# Reading side-chain swaps in a minibinder against a barrel-like domain

A phenylalanine on one of the target's strands meets side chains from two binder helices at once. The target is an allene oxide cyclase barrel-like domain-containing protein from Actinomycetes, and the sequence shown may be one domain of it.

Target sequence: MLSISAVPGAADESTGETAHQTSDRATGCVAMKGLKEEILDGSMRDLGGRYPYNVGGSATYFDRLTDADGKRIATVYGRANIPSRLENGDMAEYSDERIEFSDGAVEAQGIYDITKAEKGAWQYLPVVGIEGRYRGMLGKRHFQITKMGKSLNGWIELCPAKSSSSVK

Starting minibinder, 81 residues: MSLEEQYKQVLIKKMKRNHKLLGVSDKDLEKKVEKVRNLSDEDLKQELISVGYDPDKSPADVAEENVQFALDLLMRKFLKS

Co-folded model of the target and the binder:
């Protein structure tokens, strides 16, 4: 699991209410707000994946990500499993995702509280830019399940990683 | 009945199920499916390796989720090619 270290100033709220994607030239950060995500397919069940979610369960998913204007901006290719419960008894879910934009790709992976997520709590995954525009960036993919197994709200923030500099 | 042939059939099923969602017409789908049908077992193995799944090096007890993820990535590759 990646530790997110990069983003306390990355999401500039002053640009976010009508803008679905903003860039901050001074910091190099990008924020993509007001995203909608639709789960298009969860095809792991074709090979005997578990349903409903419980410890030992697993899934793959294939999602469309759209901006606030309804424009498709990315496709999410993901896998998830529930390896254990958290100390509070909630189920911990691990996800690993490739999020593919027209101008690059990011990887999101980590653990979150799926019990709280199913109830609409916001969660996040750390993000690493792996291709194109996002290469060398770090951030967070925030998500809120709005309809379990169907749809989510989200936003993504990325900044150039301070430690991604090759300078010694 | 090889394991690779089984994976190929799952890949083709995913492609047929999801092609419109990825902007591929019914007409173009058949060409792309035929390309997958013509993969040898070794070709398919190399494709799986290319997206991060090496069937010779994956622990059996966690392989199903990982192979399904790799097949989703190959679906993307072959539909977008």

Every structure and change in binding described here is computed, not measured.

That phenylalanine is the target's Phe62. The binder's first helix covers it and the target's Asp41, while the fourth helix also reaches the target's Thr60, Tyr77, Arg79 and Glu100. Each trial swaps binder residues in the baseline, the best design so far, and is compared with it.

## Trial 1: Glu64 to Gln and Phe69 to Leu

Glu64, in a loop, has no lasting target contact, while Phe69, on the fourth helix, rests against the target's Tyr77, Gly78 and Arg79. What happens when both change?

Prediction: The pair is predicted to diminish binding, so the starting design remains the baseline. The variant cannot be placed reliably on the target. Losing the aromatic ring may matter, but neither swap is isolated.

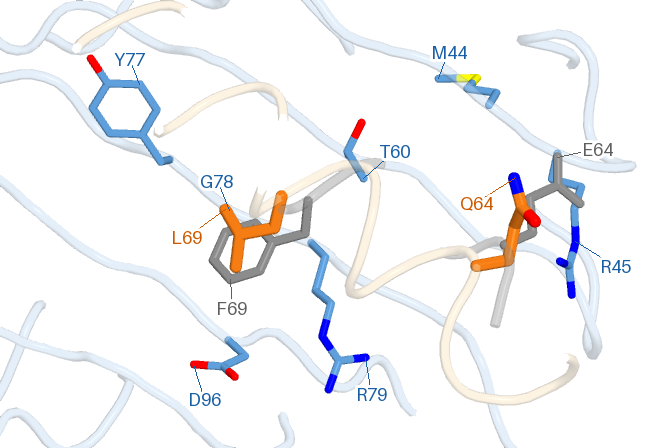
Phe69 to Leu and Glu64 to Gln, with old side chains gray, new ones orange, and target residues including Arg45, Tyr77 and Arg79 blue. In every panel, a dashed line is a polar contact in that particular model; the discussion ignores those that don't recur across predictions.

## Trial 2: Glu64 to Asp

Does shortening Glu64, which has no steady partner, matter if its negative charge stays?

Prediction: A large boost in binding is predicted, and Asp64 enters the baseline. It grazes the target's Arg45, and binder Gln68 gains packing against the target's Ser43. The loop may settle differently, though such modest contacts hardly explain the size of the gain.

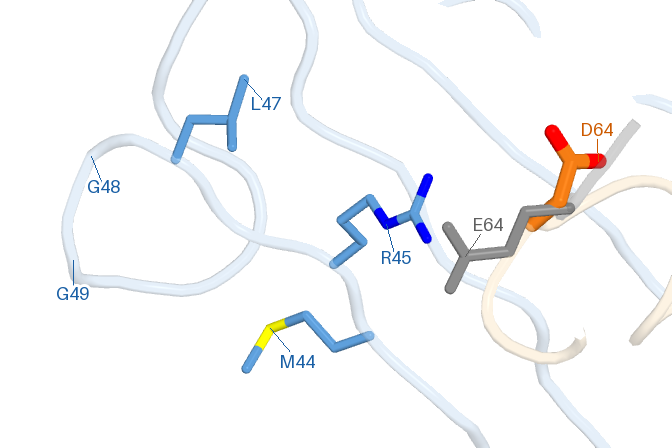
Glu64 to Asp near the target's Met44, Arg45 and Leu47.

## Trial 3: Phe69 to Gln

Can a polar amide replace the ring lying across the target's Tyr77, Gly78 and Arg79?

Prediction: Gln69 is predicted to diminish binding sharply and is dropped. No dependable bound arrangement emerges. Glycine has no side chain, so the target's Gly78 probably leaves a hollow that a flat ring fills well.

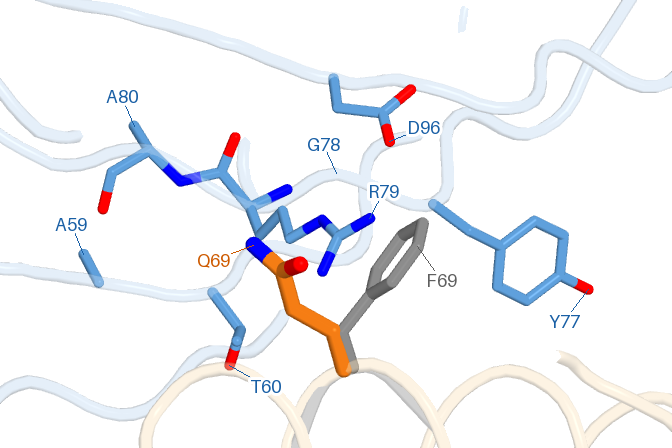
Phe69 to Gln, overlaid on the earlier pose, with the target's Tyr77, Gly78 and Arg79.

## Trial 4: Ala60 to Gly and Glu65 to Arg

Loop residue Ala60 has no regular target contact, and Glu65, on the fourth helix, hydrogen-bonds to the target's Ser58 and Asn81. How do a more flexible loop and a reversed charge fare?

Prediction: Together they are predicted to diminish binding greatly, and the baseline stands. Arg65 bonds to the target's Asn81 but lies close to its positive Arg79, and binder Arg17 loses packing against the target's Asp41. Repulsion is plausible, although Gly60, still without a partner, could contribute.

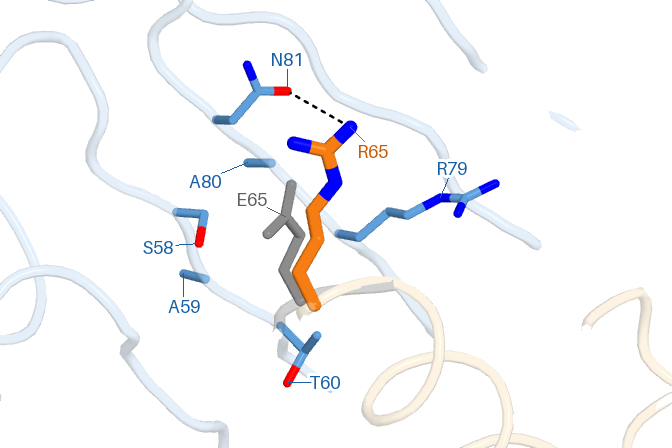
Glu65 to Arg beside the target's Ser58, Arg79 and Asn81.

## Trial 5: Arg76 to Leu

On the fourth helix, Arg76 leans on the target's Tyr77 and forms a salt bridge with its Glu100, but sits near its like-charged Arg98. Would a neutral side chain suit this spot?

Prediction: Predicted binding diminishes steeply, so Arg76 stays. The variant's position on the target is uncertain. The salt bridge likely outweighs any repulsion from the neighboring arginine.

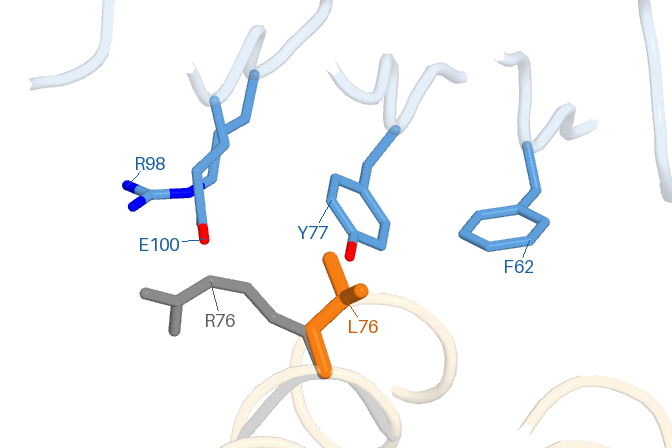
Arg76 to Leu, overlaid on the earlier pose, with the target's Tyr77, Arg98 and Glu100.

## Trial 6: Asp72 to Phe and Leu73 to Pro

Midway along the fourth helix, Asp72 skims the target's Thr60, Tyr61 and Tyr77, and Leu73 rests on that same Tyr77. What do a ring and a proline do here?

Prediction: The combination is predicted to diminish binding severely and is set aside. Phe72 contacts the target's Asp41, Thr60, Tyr61, Phe62 and Tyr77, and binder Lys14 and Leu21 gain contacts, but Pro73 has no steady partner. Proline lacks the backbone hydrogen a helix relies on and may distort it, though this trial cannot separate the swaps.

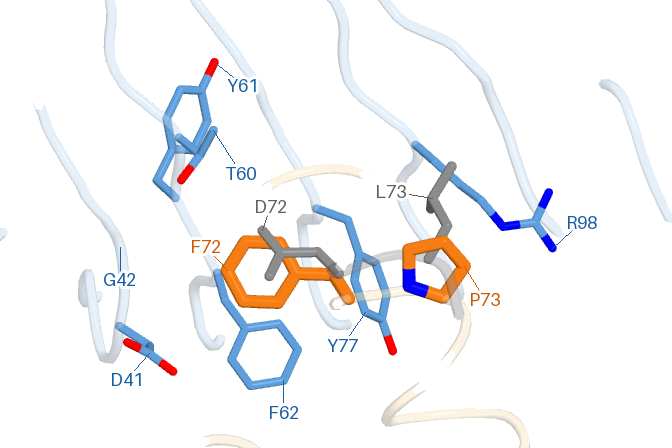
Asp72 to Phe and Leu73 to Pro with the target's Thr60, Phe62 and Tyr77.

## Trial 7: Gln68 to Thr and Phe69 to Asp

Gln68, on the fourth helix, hydrogen-bonds to the target's Ser43 and lies against its Thr60, while Phe69 covers the target's Tyr77 through Arg79. Can two shorter polar residues serve?

Prediction: Binding is predicted to diminish greatly, and neither is kept. No trustworthy bound structure results. Placing a charge where the ring sat is probably costly, but Thr68 may share the blame.

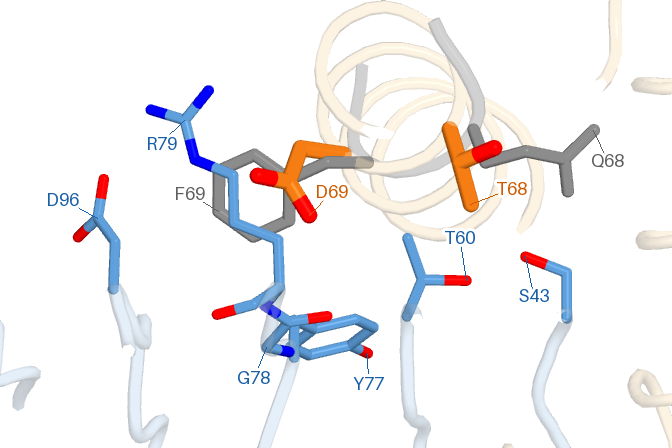
Gln68 to Thr and Phe69 to Asp, overlaid on the earlier pose, with the target's Ser43, Thr60 and Tyr77.

## Trial 8: Gln68 to Thr

What if only Gln68, the partner of the target's Ser43 and Thr60, changes?

Prediction: This swap is predicted to diminish binding, leaving the baseline unchanged. Thr68 only brushes both residues and loses the hydrogen bond, presumably for lack of reach. The milder loss suggests that Asp69 added to the damage in trial 7.

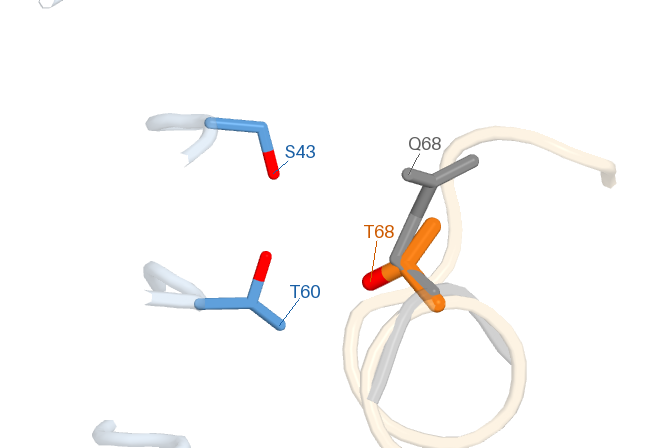
Gln68 to Thr, with the old binder overlaid on the new pose, beside the target's Ser43 and Thr60.

## Trial 9: Glu65 to Tyr

Glu65 hydrogen-bonds to the target's Ser58 and Asn81. How does an uncharged aromatic residue compare?

Prediction: Tyrosine is predicted to diminish binding, so Glu65 remains. Tyr65 spreads over the target's Ser58, Arg79, Ala80 and Asn81, keeping only the bond to Asn81, while binder Gln68 loses its packing. The added bulk may shift the helix, and a negative charge may be preferable near the target's Arg79.

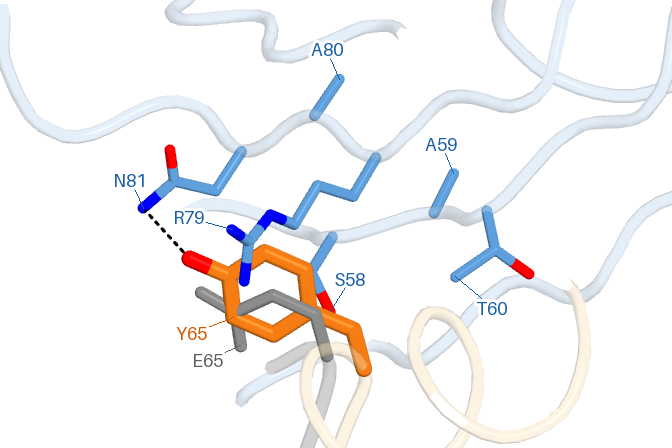
Glu65 to Tyr with the target's Ser58, Arg79, Ala80 and Asn81.

## Trial 10: Gln68 to Tyr

Would a larger side chain suit the place where Gln68 meets the target's Ser43 and Thr60?

Prediction: Greatly diminished binding is predicted, and Gln68 is retained. Tyr68 touches the target's Ser43 without the hydrogen bond and leaves its Thr60, and binder Asn18 loses packing against the target's Asp41. Glutamine seems to offer a reach and bonding geometry that neither threonine nor tyrosine matches.

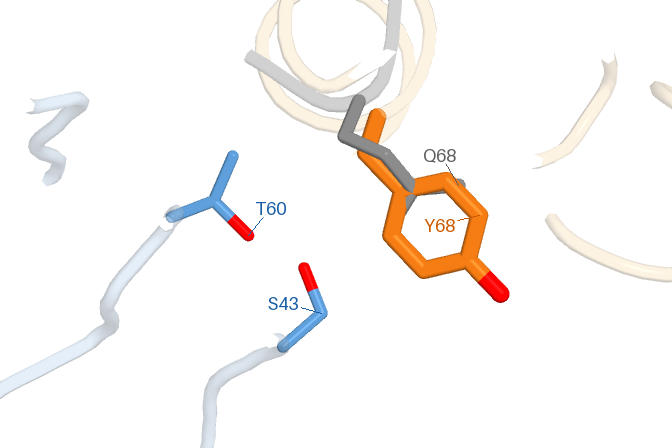
Gln68 to Tyr beside the target's Ser43 and Thr60.

## Trial 11: Asn18 to Ser and Ala63 to Ile

Asn18, on the first helix, hydrogen-bonds to the target's Asp41 and touches its Phe62, while loop residue Ala63 grazes its Arg45. What follows from shrinking one and enlarging the other?

Prediction: These swaps are predicted to diminish binding and are discarded. Ser18 keeps only the target's Phe62, Ile63 has no lasting contact, and binder Gln68 loses packing against the target's Ser43. The missing hydrogen bond is a likely cause, though either swap could be responsible.

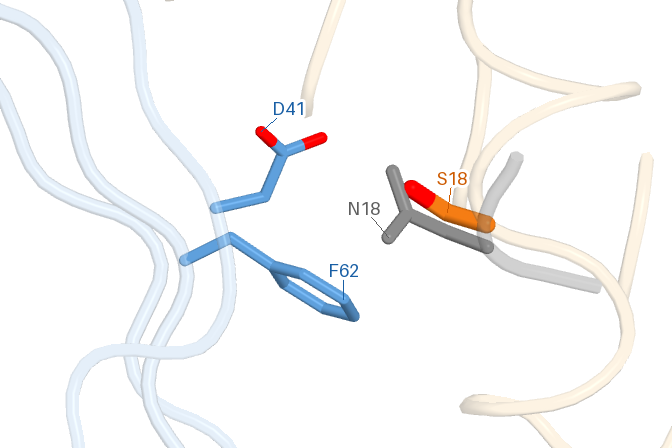
Asn18 to Ser with the target's Asp41 and Phe62.

## Trial 12: Asp72 to Asn

Asp72 makes only glancing contact with the target's Thr60, Tyr61 and Tyr77. What comes of removing its charge while keeping its size?

Prediction: Asn72 is predicted to diminish binding, and the baseline holds. Its contacts stay faint, now including the target's Phe62. Binder Leu21 and Glu65 actually gain interactions, so the contacts do not explain the loss.

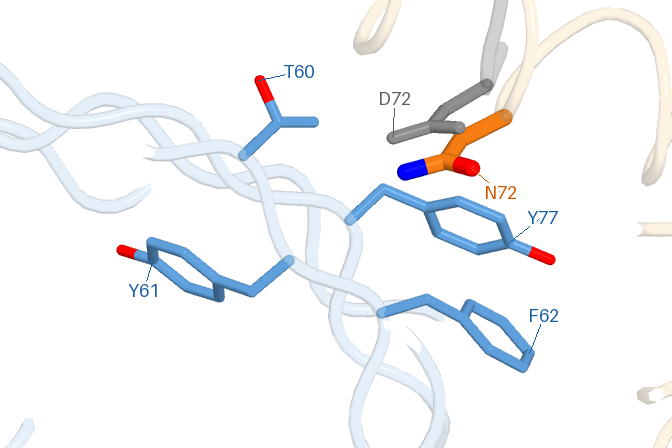
Asp72 to Asn near the target's Thr60, Tyr61, Phe62 and Tyr77.

## Trial 13: Gly23 to Asp and Asp64 to Gly

Gly23, in the loop after the first helix, has no steady partner, and Asp64 just reaches the target's Arg45. What if the negative charge moves from one loop to the other?

Prediction: The move is predicted to boost binding, and both swaps join the baseline. Asp23 forms a salt bridge with the target's Arg72, Gly64 still grazes its Arg45, and binder Gln68 loses packing against the target's Ser43. The bridge plausibly helps, but Gly64's share is unknown.

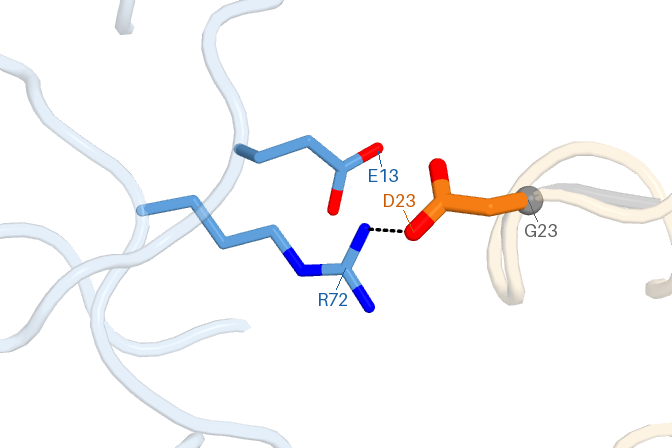
Gly23 to Asp with the target's Glu13 and Arg72.

## Trial 14: Glu65 to Trp

Can the largest aromatic side chain stand in for Glu65 and its hydrogen bonds to the target's Ser58 and Asn81?

Prediction: Tryptophan is predicted to diminish binding heavily and is not carried forward. It covers the target's Ser58, Arg79, Ala80, Asn81 and Tyr94 but makes neither bond, and binder Asp61 loses a salt bridge with the target's Arg45. As with tyrosine, broader contact apparently cannot replace glutamate's polar interactions.

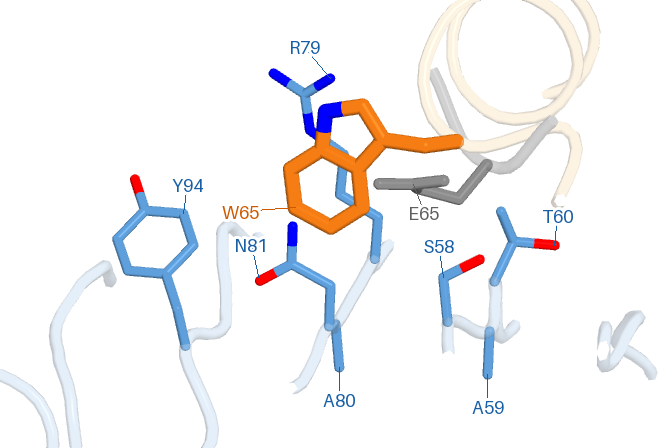
Glu65 to Trp among the target's Ser58, Arg79, Asn81 and Tyr94.

## Trial 15: Leu73 to Gly

Leu73 now lies against the target's Tyr77 and Arg98. What does removing its side chain do?

Prediction: Modelled binding diminishes sharply, so Leu73 stays. Gly73 makes no lasting contact. The swap probably costs both nonpolar packing and helix stability, since glycine makes the backbone more flexible.

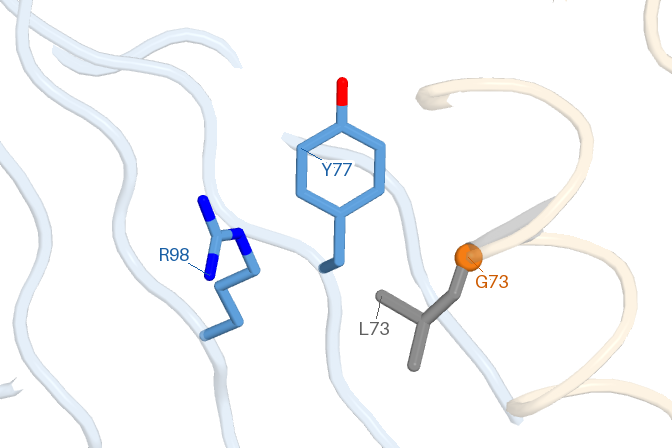
Leu73 to Gly beside the target's Tyr77 and Arg98.

## Trial 16: Asp23 to Ser

Asp23 pairs with Arg72 in a loop of the target. Will a small hydroxyl group do the same job?

Prediction: Serine is predicted to diminish binding, and the baseline keeps Asp23. Ser23 has no steady target contact, which suggests that the salt bridge contributes.

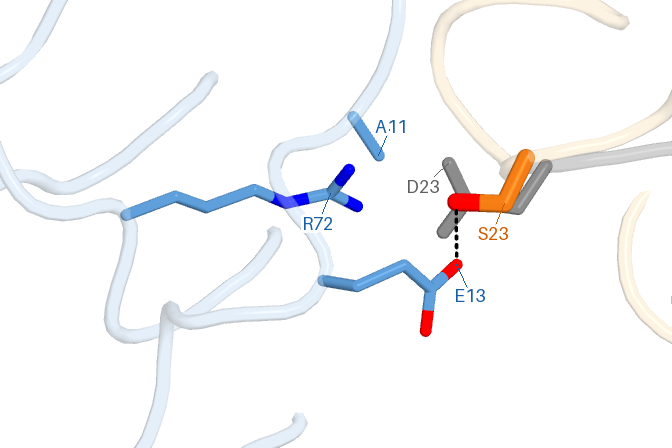
Asp23 to Ser with the target's Ala11, Glu13 and Arg72.

## Trial 17: Asp23 to Asn

How does a neutral residue of nearly the same shape fare in place of Asp23, opposite the target's Arg72?

Prediction: Binding is predicted to diminish greatly, and Asp23 again stays. Asn23 merely brushes the arginine. Both neutral replacements point to charge as the useful feature, though the contacts do not show why asparagine fares worse than serine.

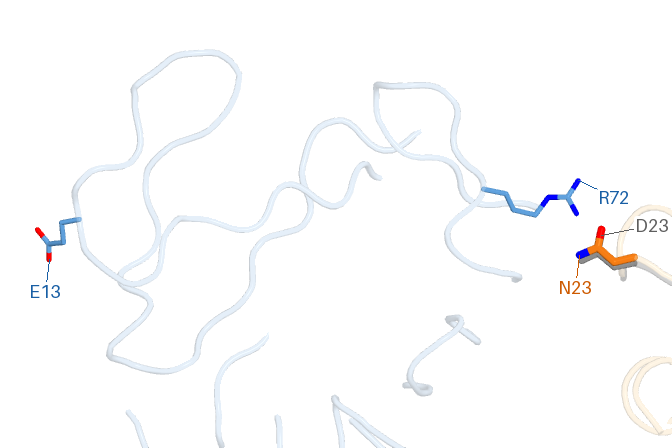
Asp23 to Asn with the target's Glu13 and Arg72.

## Trial 18: Asp72 to Phe

Asp72 still only skims the target's Thr60, Tyr61 and Tyr77. What does a ring do here with binder Leu73 left in place?

Prediction: The swap is predicted to boost binding and is kept. Phe72 settles against the target's Asp41, Gly42, Thr60 and Phe62, and binder Leu21 gains packing with the target's Arg64, Arg72 and Thr75. Binder Glu65 loses its bond to the target's Asn81, and binder Leu73 leaves the target's Arg98.

The ring probably fills space over the target's Gly42 that aspartate and asparagine leave open. This also implicates proline in trial 6, although the baseline differed then.

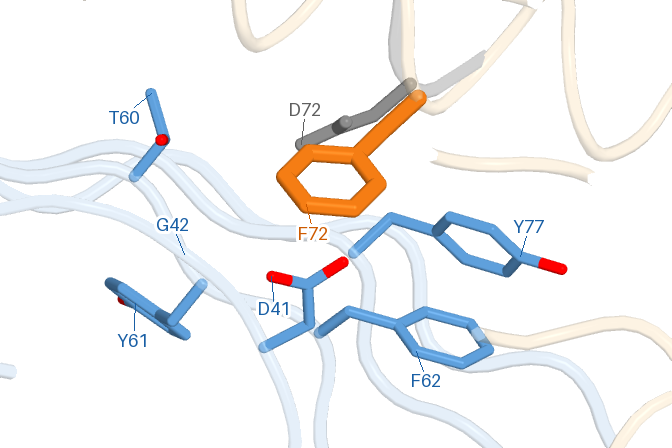
Asp72 to Phe with the target's Asp41, Gly42, Thr60 and Phe62.

## The final design

The best design overall comes from trial 18 and differs from the start by Gly23 to Asp, Glu64 to Gly (by way of Asp) and Asp72 to Phe. Together these swaps are predicted to boost binding greatly, and the interface is modelled with confidence.

Final sequence: MSLEEQYKQVLIKKMKRNHKLLDVSDKDLEKKVEKVRNLSDEDLKQELISVGYDPDKSPADVAGENVQFALFLLMRKFLKS

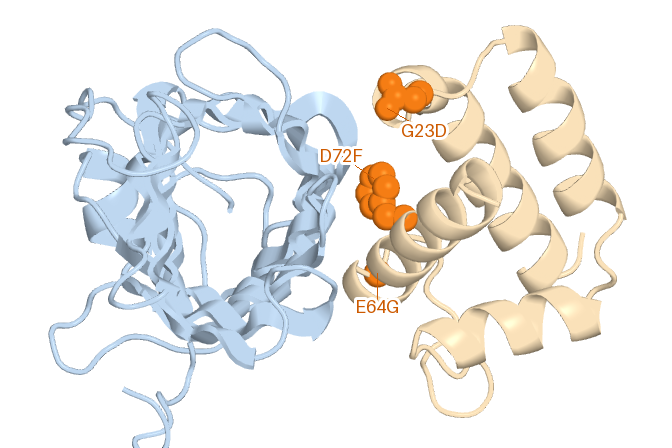
The whole final complex, with the target pale blue, the binder pale orange and side chains that differ from the start as orange spheres.

## What this target wants from a binder

The predictions favor phenylalanine at binder positions 69 and 72, lying over the target's Gly78 and Gly42 respectively, and leucine at 73 against its Tyr77. Binder Leu21, Leu22 and Met75 add nonpolar contact with the target's Phe62, though no trial tests them.

Around this core, the predictions favor matched charges, with binder Asp23 facing the target's Arg72 and binder Arg76 facing the target's Glu100. They also favor polar side chains of suitable reach: glutamate at 65 by the target's Ser58, glutamine at 68 by its Thr60 and, less certainly, asparagine at 18 by its Asp41. At binder position 64, aspartate ranks well above glutamate, while glycine is tested only in a pair.

The predictions argue against bulky residues at binder positions 65 and 68, a shortened side chain at 68, polar residues at 69, helix breakers at 73, and loss of charge at 23 or 76. Extra contact alone is a poor guide, since a new ring is favored where it seems to fill a gap and disfavored where it displaces a hydrogen bond.